# Side-chain edits in a minibinder designed against an excisionase

The target is an excisionase from Bacilli, possibly a single domain of the full protein. Its binding site combines an extended N-terminal strand with a helical surface of mixed hydrophobic and charged residues.

Target sequence: MKVILARTIELPQAWMAKDEAIVYFGYRLHKPLFQKLLKEFKEHKDYKDGYRLVTSNLPIINIQLFDKFLIWREKNKYKINK

Starting binder sequence: SDEELEEMFRELSEADPDERHVLLRFQIRTLVEKYGDDEERLERLVRSLLEFASSLGLRDVRFPFEADGRHWLVEARDEQ

Backbone model:
């Protein structure tokens, strides 16, 4: 049986460690895709401020900006705008 | 609508396999934007799309996103 949940939630922390974000956004089984998306995010002129190094080995990601980046990407890459 | 789902099914099938996860996320968000106030219809449409995506190998998905000024979580898991 497949369990499907669709519900509103409280917004989590504004910033997550990269390794937490992989789980949060559902990329645990899609890590190469996540790395591709993260590279695009870090290099995007409008969204790059959503990626920061707290220490030399602790990258953190702004959840709201990454969500907006994913929306932007789909509207501009796949032409699914309607 | 059934036509809308059929188009989404085709788009997902025709996408590069390595991009299907992010495309599915966008498709789910689109349904939430359109049908967020019609909970029964939204659930049916999302379930249908996720069942189709499962047939393509996308069985365990977790899609948090912002839509309509609200934060949503859409999940699917196989529990067999």
């Amino acid at each position: 049986m497949k369990v499907i949940l669709a519900r509103t939630i409280e917004l989590p922390q504004a910033w997550m460690a990269k390794d937490e974000a992989i789980v949060y956004f559902g990329y645990r089984l899609h890590k190469p895709l996540f790395q591709k998306l993260l590279k695009e995010f870090k290099e995007h002129k409008d969204y790059k401020d959503g990626y920061r190094l707290v220490t030399s080995n602790l990258p953190i990601i702004n959840i709201q900006l990454f969500d907006k980046f994913l929306i932007w990407r789909e509207k501009n890459k796949y032409k699914i705008n309607k | 609508s059934d036509e809308e789902l059929e188009e989404m099914f085709r788009e997902l099938s025709e996408a590069d396999p390595d991009e299907r996860h992010v495309l599915l996320r966008f498709q789910i968000r689109t349904l939430v934007e359109k049908y967020g106030d019609d909970e029964e219809r939204l659930e049916r449409l999302v379930r249908s799309l996720l069942e189709f995506a499962s047939s393509l190998g996308l069985r365990d998905v977790r899609f948090p996103f912002e839509a309509d000024g609200r934060h949503w979580l859409v999940e699917a898991r196989d529990e067999q």

The 80-residue binder sets its second helix and first strand against the target's helices, while its second strand pairs with the target's strand. All structures and effects on binding come from prediction, so they are presumably reasonable estimates but are not measurements. Each design edits the template, meaning the best binder found so far.

## 1. Positions 25, 29 and 54

The first design puts alanine in place of Arg25, isoleucine in place of Arg29 and aspartate in place of Ser54. In the binder's second helix, Arg25 forms a salt bridge with target Asp67 and touches target Leu70, while Arg29 rests against target Ile71. Ser54, in the third helix, has no stable partner.

The edits are predicted to render the binder less sticky toward the target. Ile29 still meets target Ile71 and Asp54 reaches target Met1, but Ala25 makes no lasting contact. The lost salt bridge is a plausible cause, though it is not tested alone.

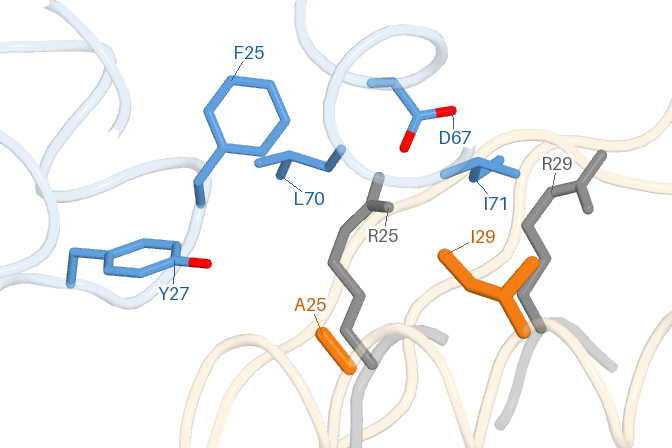
Alanine in place of Arg25 and isoleucine in place of Arg29 are shown near target Asp67, Leu70 and Ile71, with old side chains gray, new ones orange and target residues blue. In every panel, a dashed line is a polar contact in that particular model; the description keeps to bonds found in a majority of the models.

## 2. Position 23

This design has lysine in place of Leu23, a second-helix residue that only grazes target Glu74.

The variant's predicted binding outperforms the template's. Lys23 forms a salt bridge with target Glu74, suggesting that a positive charge suits this acidic neighbor better than a hydrocarbon does. The design becomes the template.

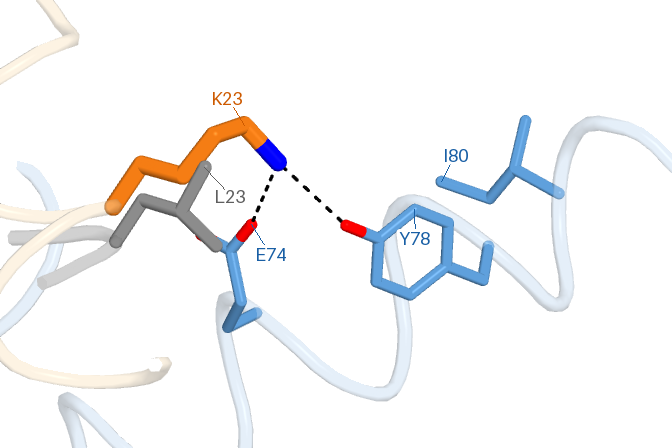
Lysine in place of Leu23 is shown with target Glu74, Tyr78 and Ile80.

## 3. Positions 73 and 75

The second strand receives tryptophan in place of Leu73 and leucine in place of Glu75. The original residues form backbone hydrogen bonds with target Ala6 and Ile4, respectively, and Leu73 also lies against target Ile9.

Predicted affinity falls sharply relative to the template, which is kept. No reliable binding arrangement emerges, so new contacts cannot be assigned. The bulky indole may disturb strand pairing, but either edit could be responsible.

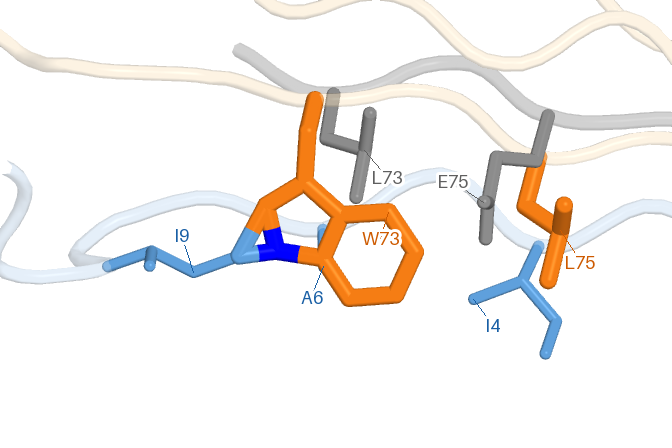
Tryptophan in place of Leu73 and leucine in place of Glu75 are shown with target Ile4, Ala6 and Ile9.

## 4. Positions 19 and 39

The edits are arginine in place of Glu19 and leucine in place of Glu39. From the second helix, Glu19 forms salt bridges with target Lys36, Arg73 and Lys77. From the third, Glu39 pairs with target Arg7.

According to the structural model, the edits greatly decrease binding, and the binder cannot be placed with confidence. Arg19 would bring positive charge into a basic cluster, and Leu39 cannot form a salt bridge, so both may contribute. Neither is retained.

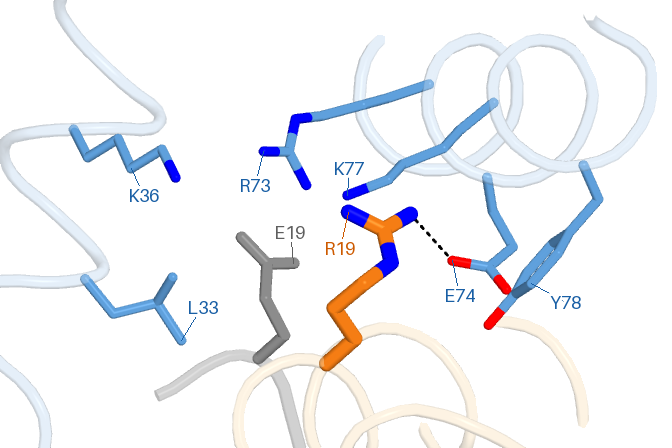
Arginine in place of Glu19 is shown with target residues including Lys36, Arg73, Glu74 and Lys77.

## 5. Positions 62 and 79

This design carries tryptophan in place of Arg62 and aspartate in place of Glu79. Arg62, in the first strand, lies against target Tyr24 and hydrogen-bonds to its backbone. Glu79, in the binder's tail, touches target Lys2.

The variant is expected to bind far less strongly than the template and is set aside. Its position on the target is too uncertain to define contacts. Losing arginine's flexible hydrogen-bond donor could matter, although the two edits are not separated here.

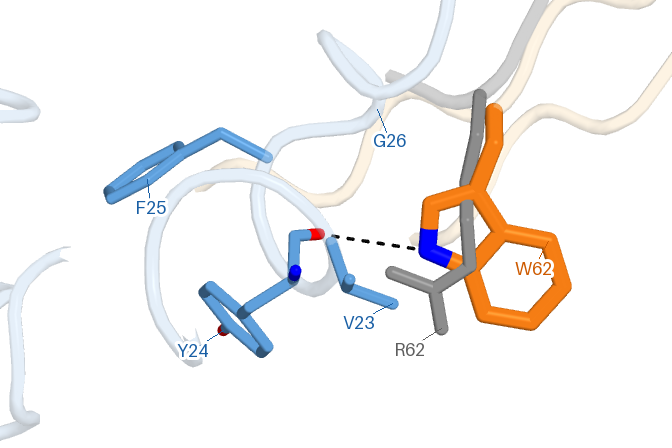
Tryptophan in place of Arg62 is shown with target Val23, Tyr24, Phe25 and Gly26.

## 6. Positions 66 and 72

Here aspartate stands in place of Glu66 and tyrosine in place of Trp72. Glu66, in the first strand, makes a backbone hydrogen bond to target Asp67, with the two negative side chains close together. Trp72, in the second strand, rests on target Arg7.

In the prediction, these edits render the binder much less sticky, and the template stands. Both new residues keep the same interactions, including the unfavorable pairing of charges, so the contacts do not explain the large loss.

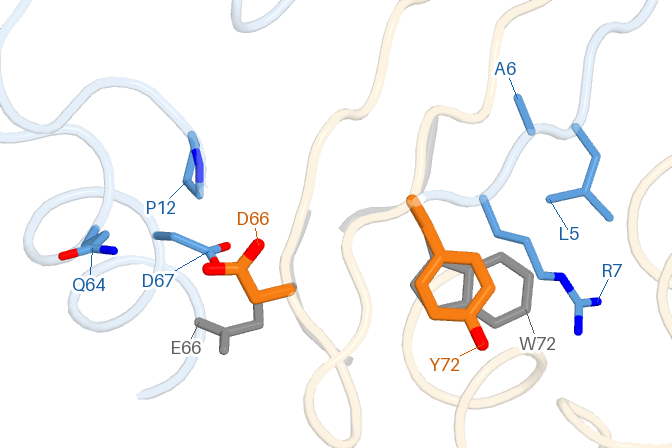
Aspartate in place of Glu66 and tyrosine in place of Trp72 are shown with target residues including Arg7, Pro12 and Asp67.

## 7. Positions 51 and 77

The design has tyrosine in place of Glu51 and glutamate in place of Arg77. Glu51, in the third helix, brushes target Met1, while Arg77 pairs its backbone with that of target Lys2.

The variant's computed binding roughly parallels the template's, and the edits are not adopted. Tyr51 sits more fully against target Met1, and Glu77 preserves the strand pairing. A backbone-mediated contact may tolerate charge reversal, though the edits could also offset each other.

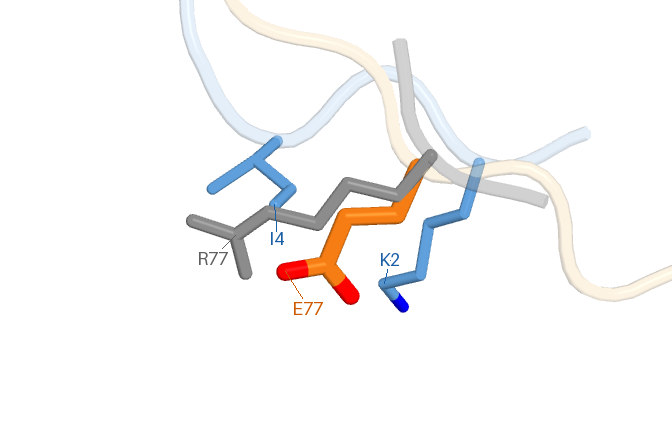
Glutamate in place of Arg77 is shown with target Lys2 and Ile4.

## 8. Positions 26, 64 and 76

The edits are asparagine in place of Phe26, serine in place of Pro64 and glutamine in place of Ala76. Phe26, in the second helix, lies against target Glu74 and Lys75. Pro64, in the first strand, meets target Tyr24 and Phe25, and Ala76, in the second, touches target Met1.

Modelled affinity falls steeply, leaving the template unchanged. Asn26 hydrogen-bonds to the backbone of target Leu70 and touches target Ile71 and Glu74, but leaves target Lys75. Ser64 gains a backbone bond to target Tyr24 but loses target Phe25, and binder Arg62 loses its own bond to that tyrosine. Gln76 still meets target Met1. The new polar bonds may not repay the lost nonpolar packing.

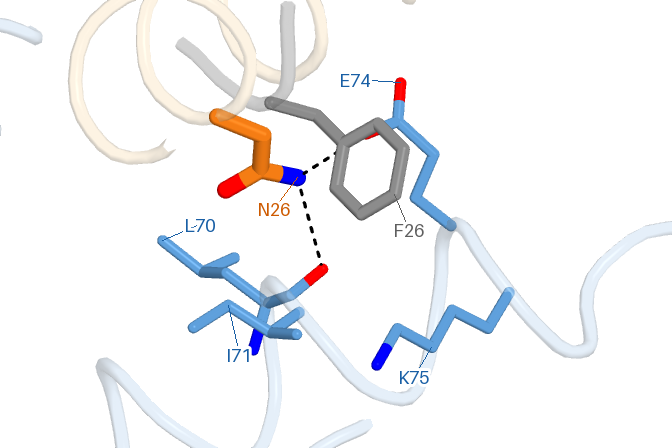
Asparagine in place of Phe26 is shown with target Leu70, Ile71, Glu74 and Lys75.

## 9. Position 73

The sole edit is valine in place of Leu73, whose backbone pairs with target Ala6 and whose side chain contacts target Ile9.

According to the model, this edit decreases binding, and it is dropped. Val73 keeps the backbone bond but no longer reaches target Ile9. Although valine generally favors strands, it is probably too short to supply the same packing.

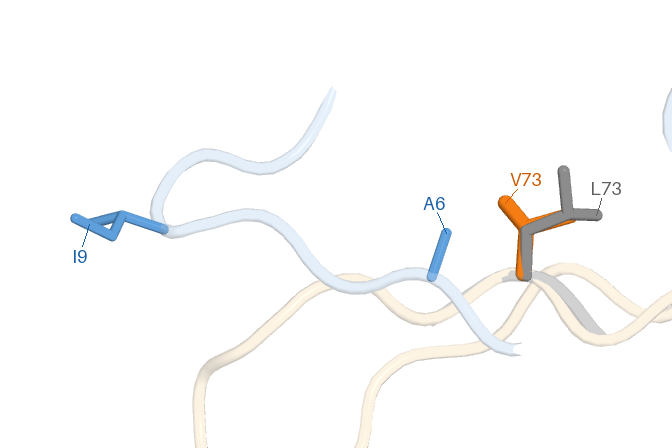
Valine in place of Leu73 is shown with target Ala6 and Ile9.

## 10. Positions 29 and 79

This design combines tyrosine in place of Arg29, which contacts target Ile71, with aspartate in place of Glu79, which contacts target Lys2.

The variant is predicted to bind more strongly than the template and replaces it. Tyr29 offers target Ile71 an aromatic surface, while Asp79 touches target Met1 and Lys2 and hydrogen-bonds to the methionine's backbone. Either could explain the gain, which comes despite the loss of binder Lys23's salt bridge. Because design 5 also contains Asp79, tryptophan now seems the likelier source of that earlier loss.

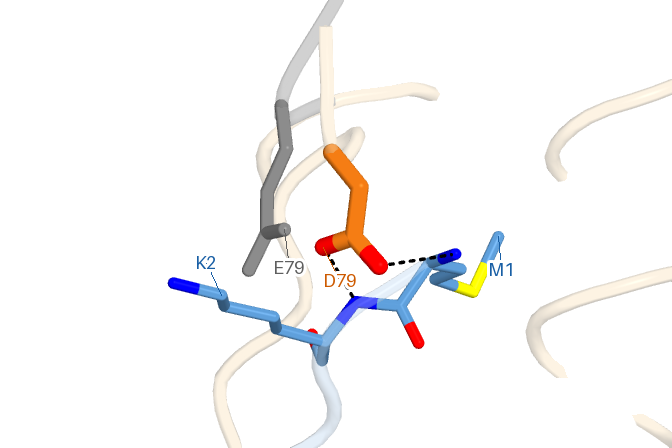
Aspartate in place of Glu79 is shown with target Met1 and Lys2.

## 11. Positions 22, 73 and 77

The edits are proline in place of Val22, glutamine in place of Leu73 and tyrosine in place of Arg77. Val22, in the second helix, contacts target Leu33, Leu37 and Glu74. Leu73 and Arg77 pair with the target backbone at Ala6 and Lys2.

The edits are computed to make the binder less sticky, and none is kept. Both backbone bonds persist and Tyr77 adds packing against target Lys2 and Ile4, but Pro22 retains only target Leu33. Reduced packing there, or proline's strain on a helix, may contribute.

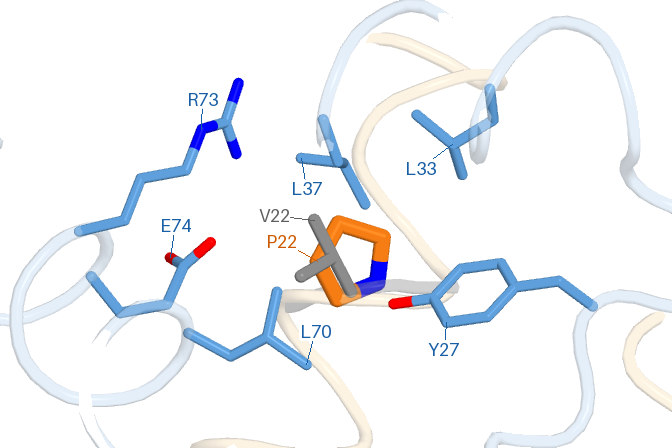
Proline in place of Val22 is shown with target residues including Leu33, Leu37 and Glu74.

## 12. Positions 43, 66 and 70

This design has tyrosine in place of Glu43, phenylalanine in place of Glu66 and alanine in place of Arg70. Glu43, in the third helix, scarcely reaches target Leu5. Glu66 bonds through its backbone to target Asp67, and Arg70, in the second strand, lies near the similarly charged target Arg7.

In predicted binding, the variant outperforms the template and takes over that role. Tyr43 lies against target Val3 and Leu5. Phe66 keeps the backbone bond and settles against target Pro12, Gln64 and Asp67, while Ala70 touches target Arg7. Added packing and relief of charge repulsion are both plausible benefits, but no edit can be credited alone.

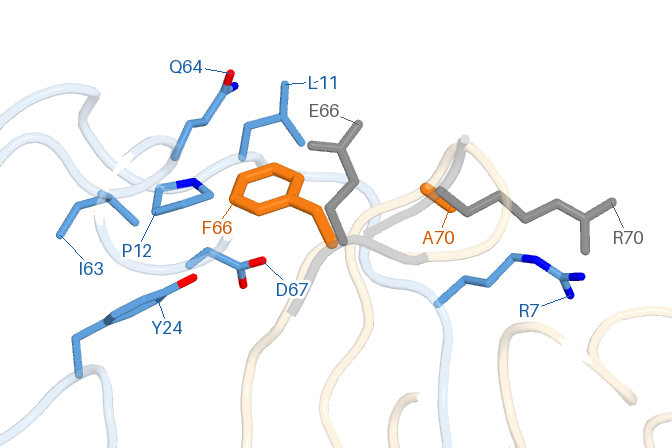
Phenylalanine in place of Glu66 and alanine in place of Arg70 are shown with target residues including Arg7, Pro12, Gln64 and Asp67.

## 13. Positions 18, 72 and 75

The edits are glutamate in place of Asp18, tyrosine in place of Trp72 and leucine in place of Glu75. Asp18, in the second helix, grazes target Leu33. Trp72 now spans target Leu5, Ala6 and Arg7, and Glu75 pairs with the backbone of target Ile4.

Expected affinity falls relative to the template, which remains. Glu18 makes only marginal contact and Leu75 adds packing against target Ile4, but Tyr72 reaches only target Arg7. That arginine also loses its bonds to binder Gly36 and Glu39. The smaller ring may support this region less well.

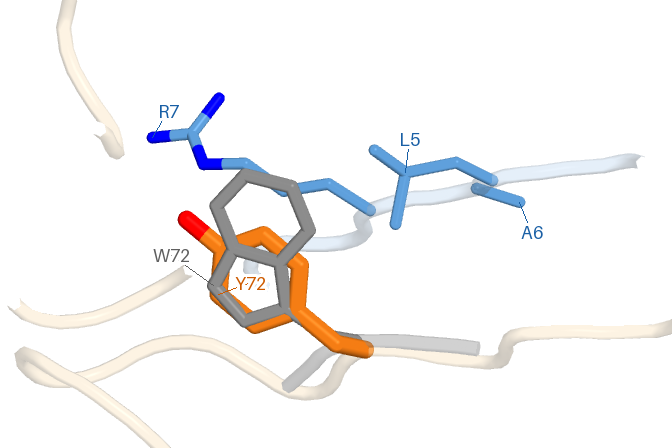
Tyrosine in place of Trp72 is shown with target Leu5, Ala6 and Arg7.

## 14. Positions 51 and 64

The design puts lysine in place of Glu51, which touches target Met1, and glutamate in place of Pro64, which meets target Tyr24 and Phe25.

The model indicates that these edits greatly decrease binding, so both are discarded. Lys51 maintains its contact, but Glu64 loses target Phe25, and binder Arg62 loses its hydrogen bond to target Tyr24. The same losses occur in design 8, suggesting that proline both fits this aromatic patch and helps position Arg62.

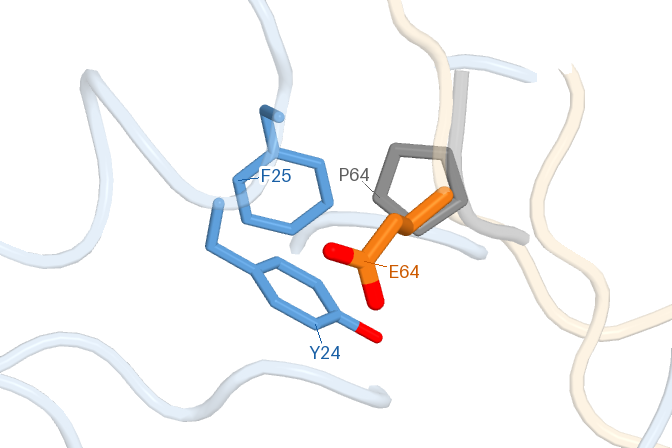
Glutamate in place of Pro64 is shown with target Tyr24 and Phe25.

## 15. Positions 22 and 72

Here leucine stands in place of Val22, which contacts target Leu33 and Leu37, and phenylalanine in place of Trp72, which covers target Leu5, Ala6 and Arg7.

The variant is predicted to bind less strongly than the template and is not retained. Leu22 keeps both partners, whereas Phe72 meets only target Arg7, and binder His71 loses a hydrogen bond to target Thr8. As in design 13, a single ring may be too small, although neither design isolates that edit.

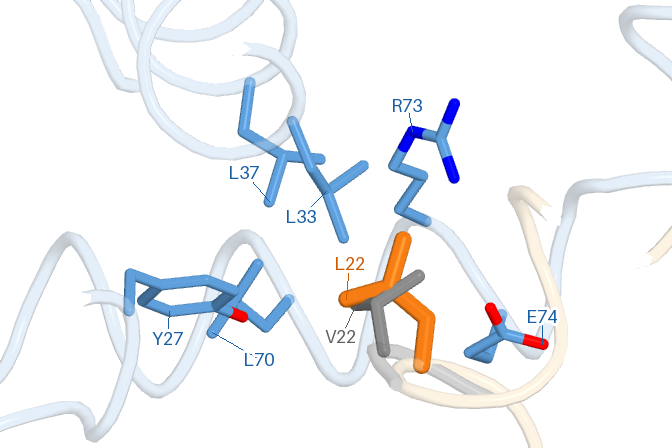
Leucine in place of Val22 is shown with target residues including Tyr27, Leu33 and Leu37.

## 16. Positions 29 and 66

This design restores arginine in place of Tyr29 and glutamate in place of Phe66. Tyr29 contacts target Ile71, and Phe66 contacts target Pro12, Gln64 and Asp67.

The reversions are predicted to render the binder far less sticky, so the template is kept. Arg29 still touches target Ile71, but Glu66 gives up the ring's packing and again brings negative charge near target Asp67. Binder Val22 also loses target Leu33 and Leu37. The result supports the two aromatics together without dividing the credit.

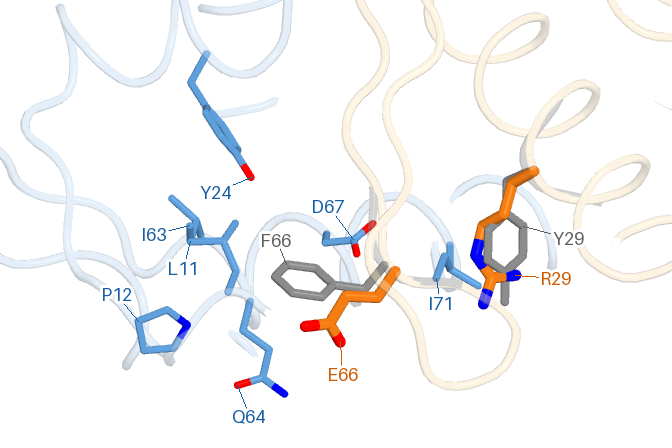
Glutamate in place of Phe66 and arginine in place of Tyr29 are shown with target residues including Pro12, Gln64, Asp67 and Ile71.

## The final design and what the predictions favor

Design 12 is the best overall, with predicted binding far better than that of the starting binder. It carries Lys23 from design 2, Tyr29 and Asp79 from design 10, and its own Tyr43, Phe66 and Ala70. Its interface is modelled with confidence.

Final binder sequence: SDEELEEMFRELSEADPDERHVKLRFQIYTLVEKYGDDEERLYRLVRSLLEFASSLGLRDVRFPFFADGAHWLVEARDDQ

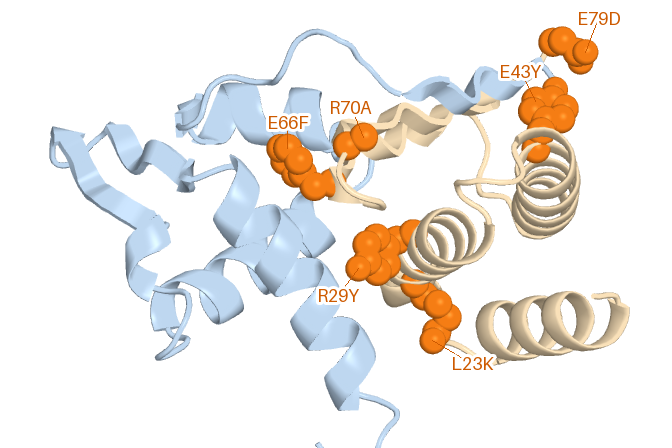
The final complex is shown with the target pale blue, the binder pale orange and the side chains that differ from the start as orange spheres.

Along the target's N-terminal strand, the predictions favor backbone pairing through binder positions 71, 73, 75 and 77, reinforced by side-chain packing. Binder Trp72 and Tyr43 cover target Val3 and Leu5 through Arg7. Leucine is preferred to valine at binder position 73.

Toward the target's helices, they favor ring-shaped or hydrophobic binder residues: Val22 against target Leu33 and Leu37, Phe26 and Tyr29 around target Ile71, Pro64 against target Tyr24 and Phe25, and Phe66 beside target Pro12 and Asp67.

The favored charges complement the target locally. Binder Glu19 faces target Lys36, Arg73 and Lys77, binder Glu39 and Asp68 meet target Arg7, and binder Arg25 pairs with target Asp67. Binder Arg62 donates a hydrogen bond to the backbone of target Tyr24. Lysine is preferred to leucine at binder position 23, where its final partner is target Tyr78.

The predictions argue against an acid at binder position 66, a base at 19, smaller rings at 72, polar replacements for Pro64, and tryptophan at 62 or 73. Most of these preferences are inferred from combined edits, with only positions 23 and 73 tested alone.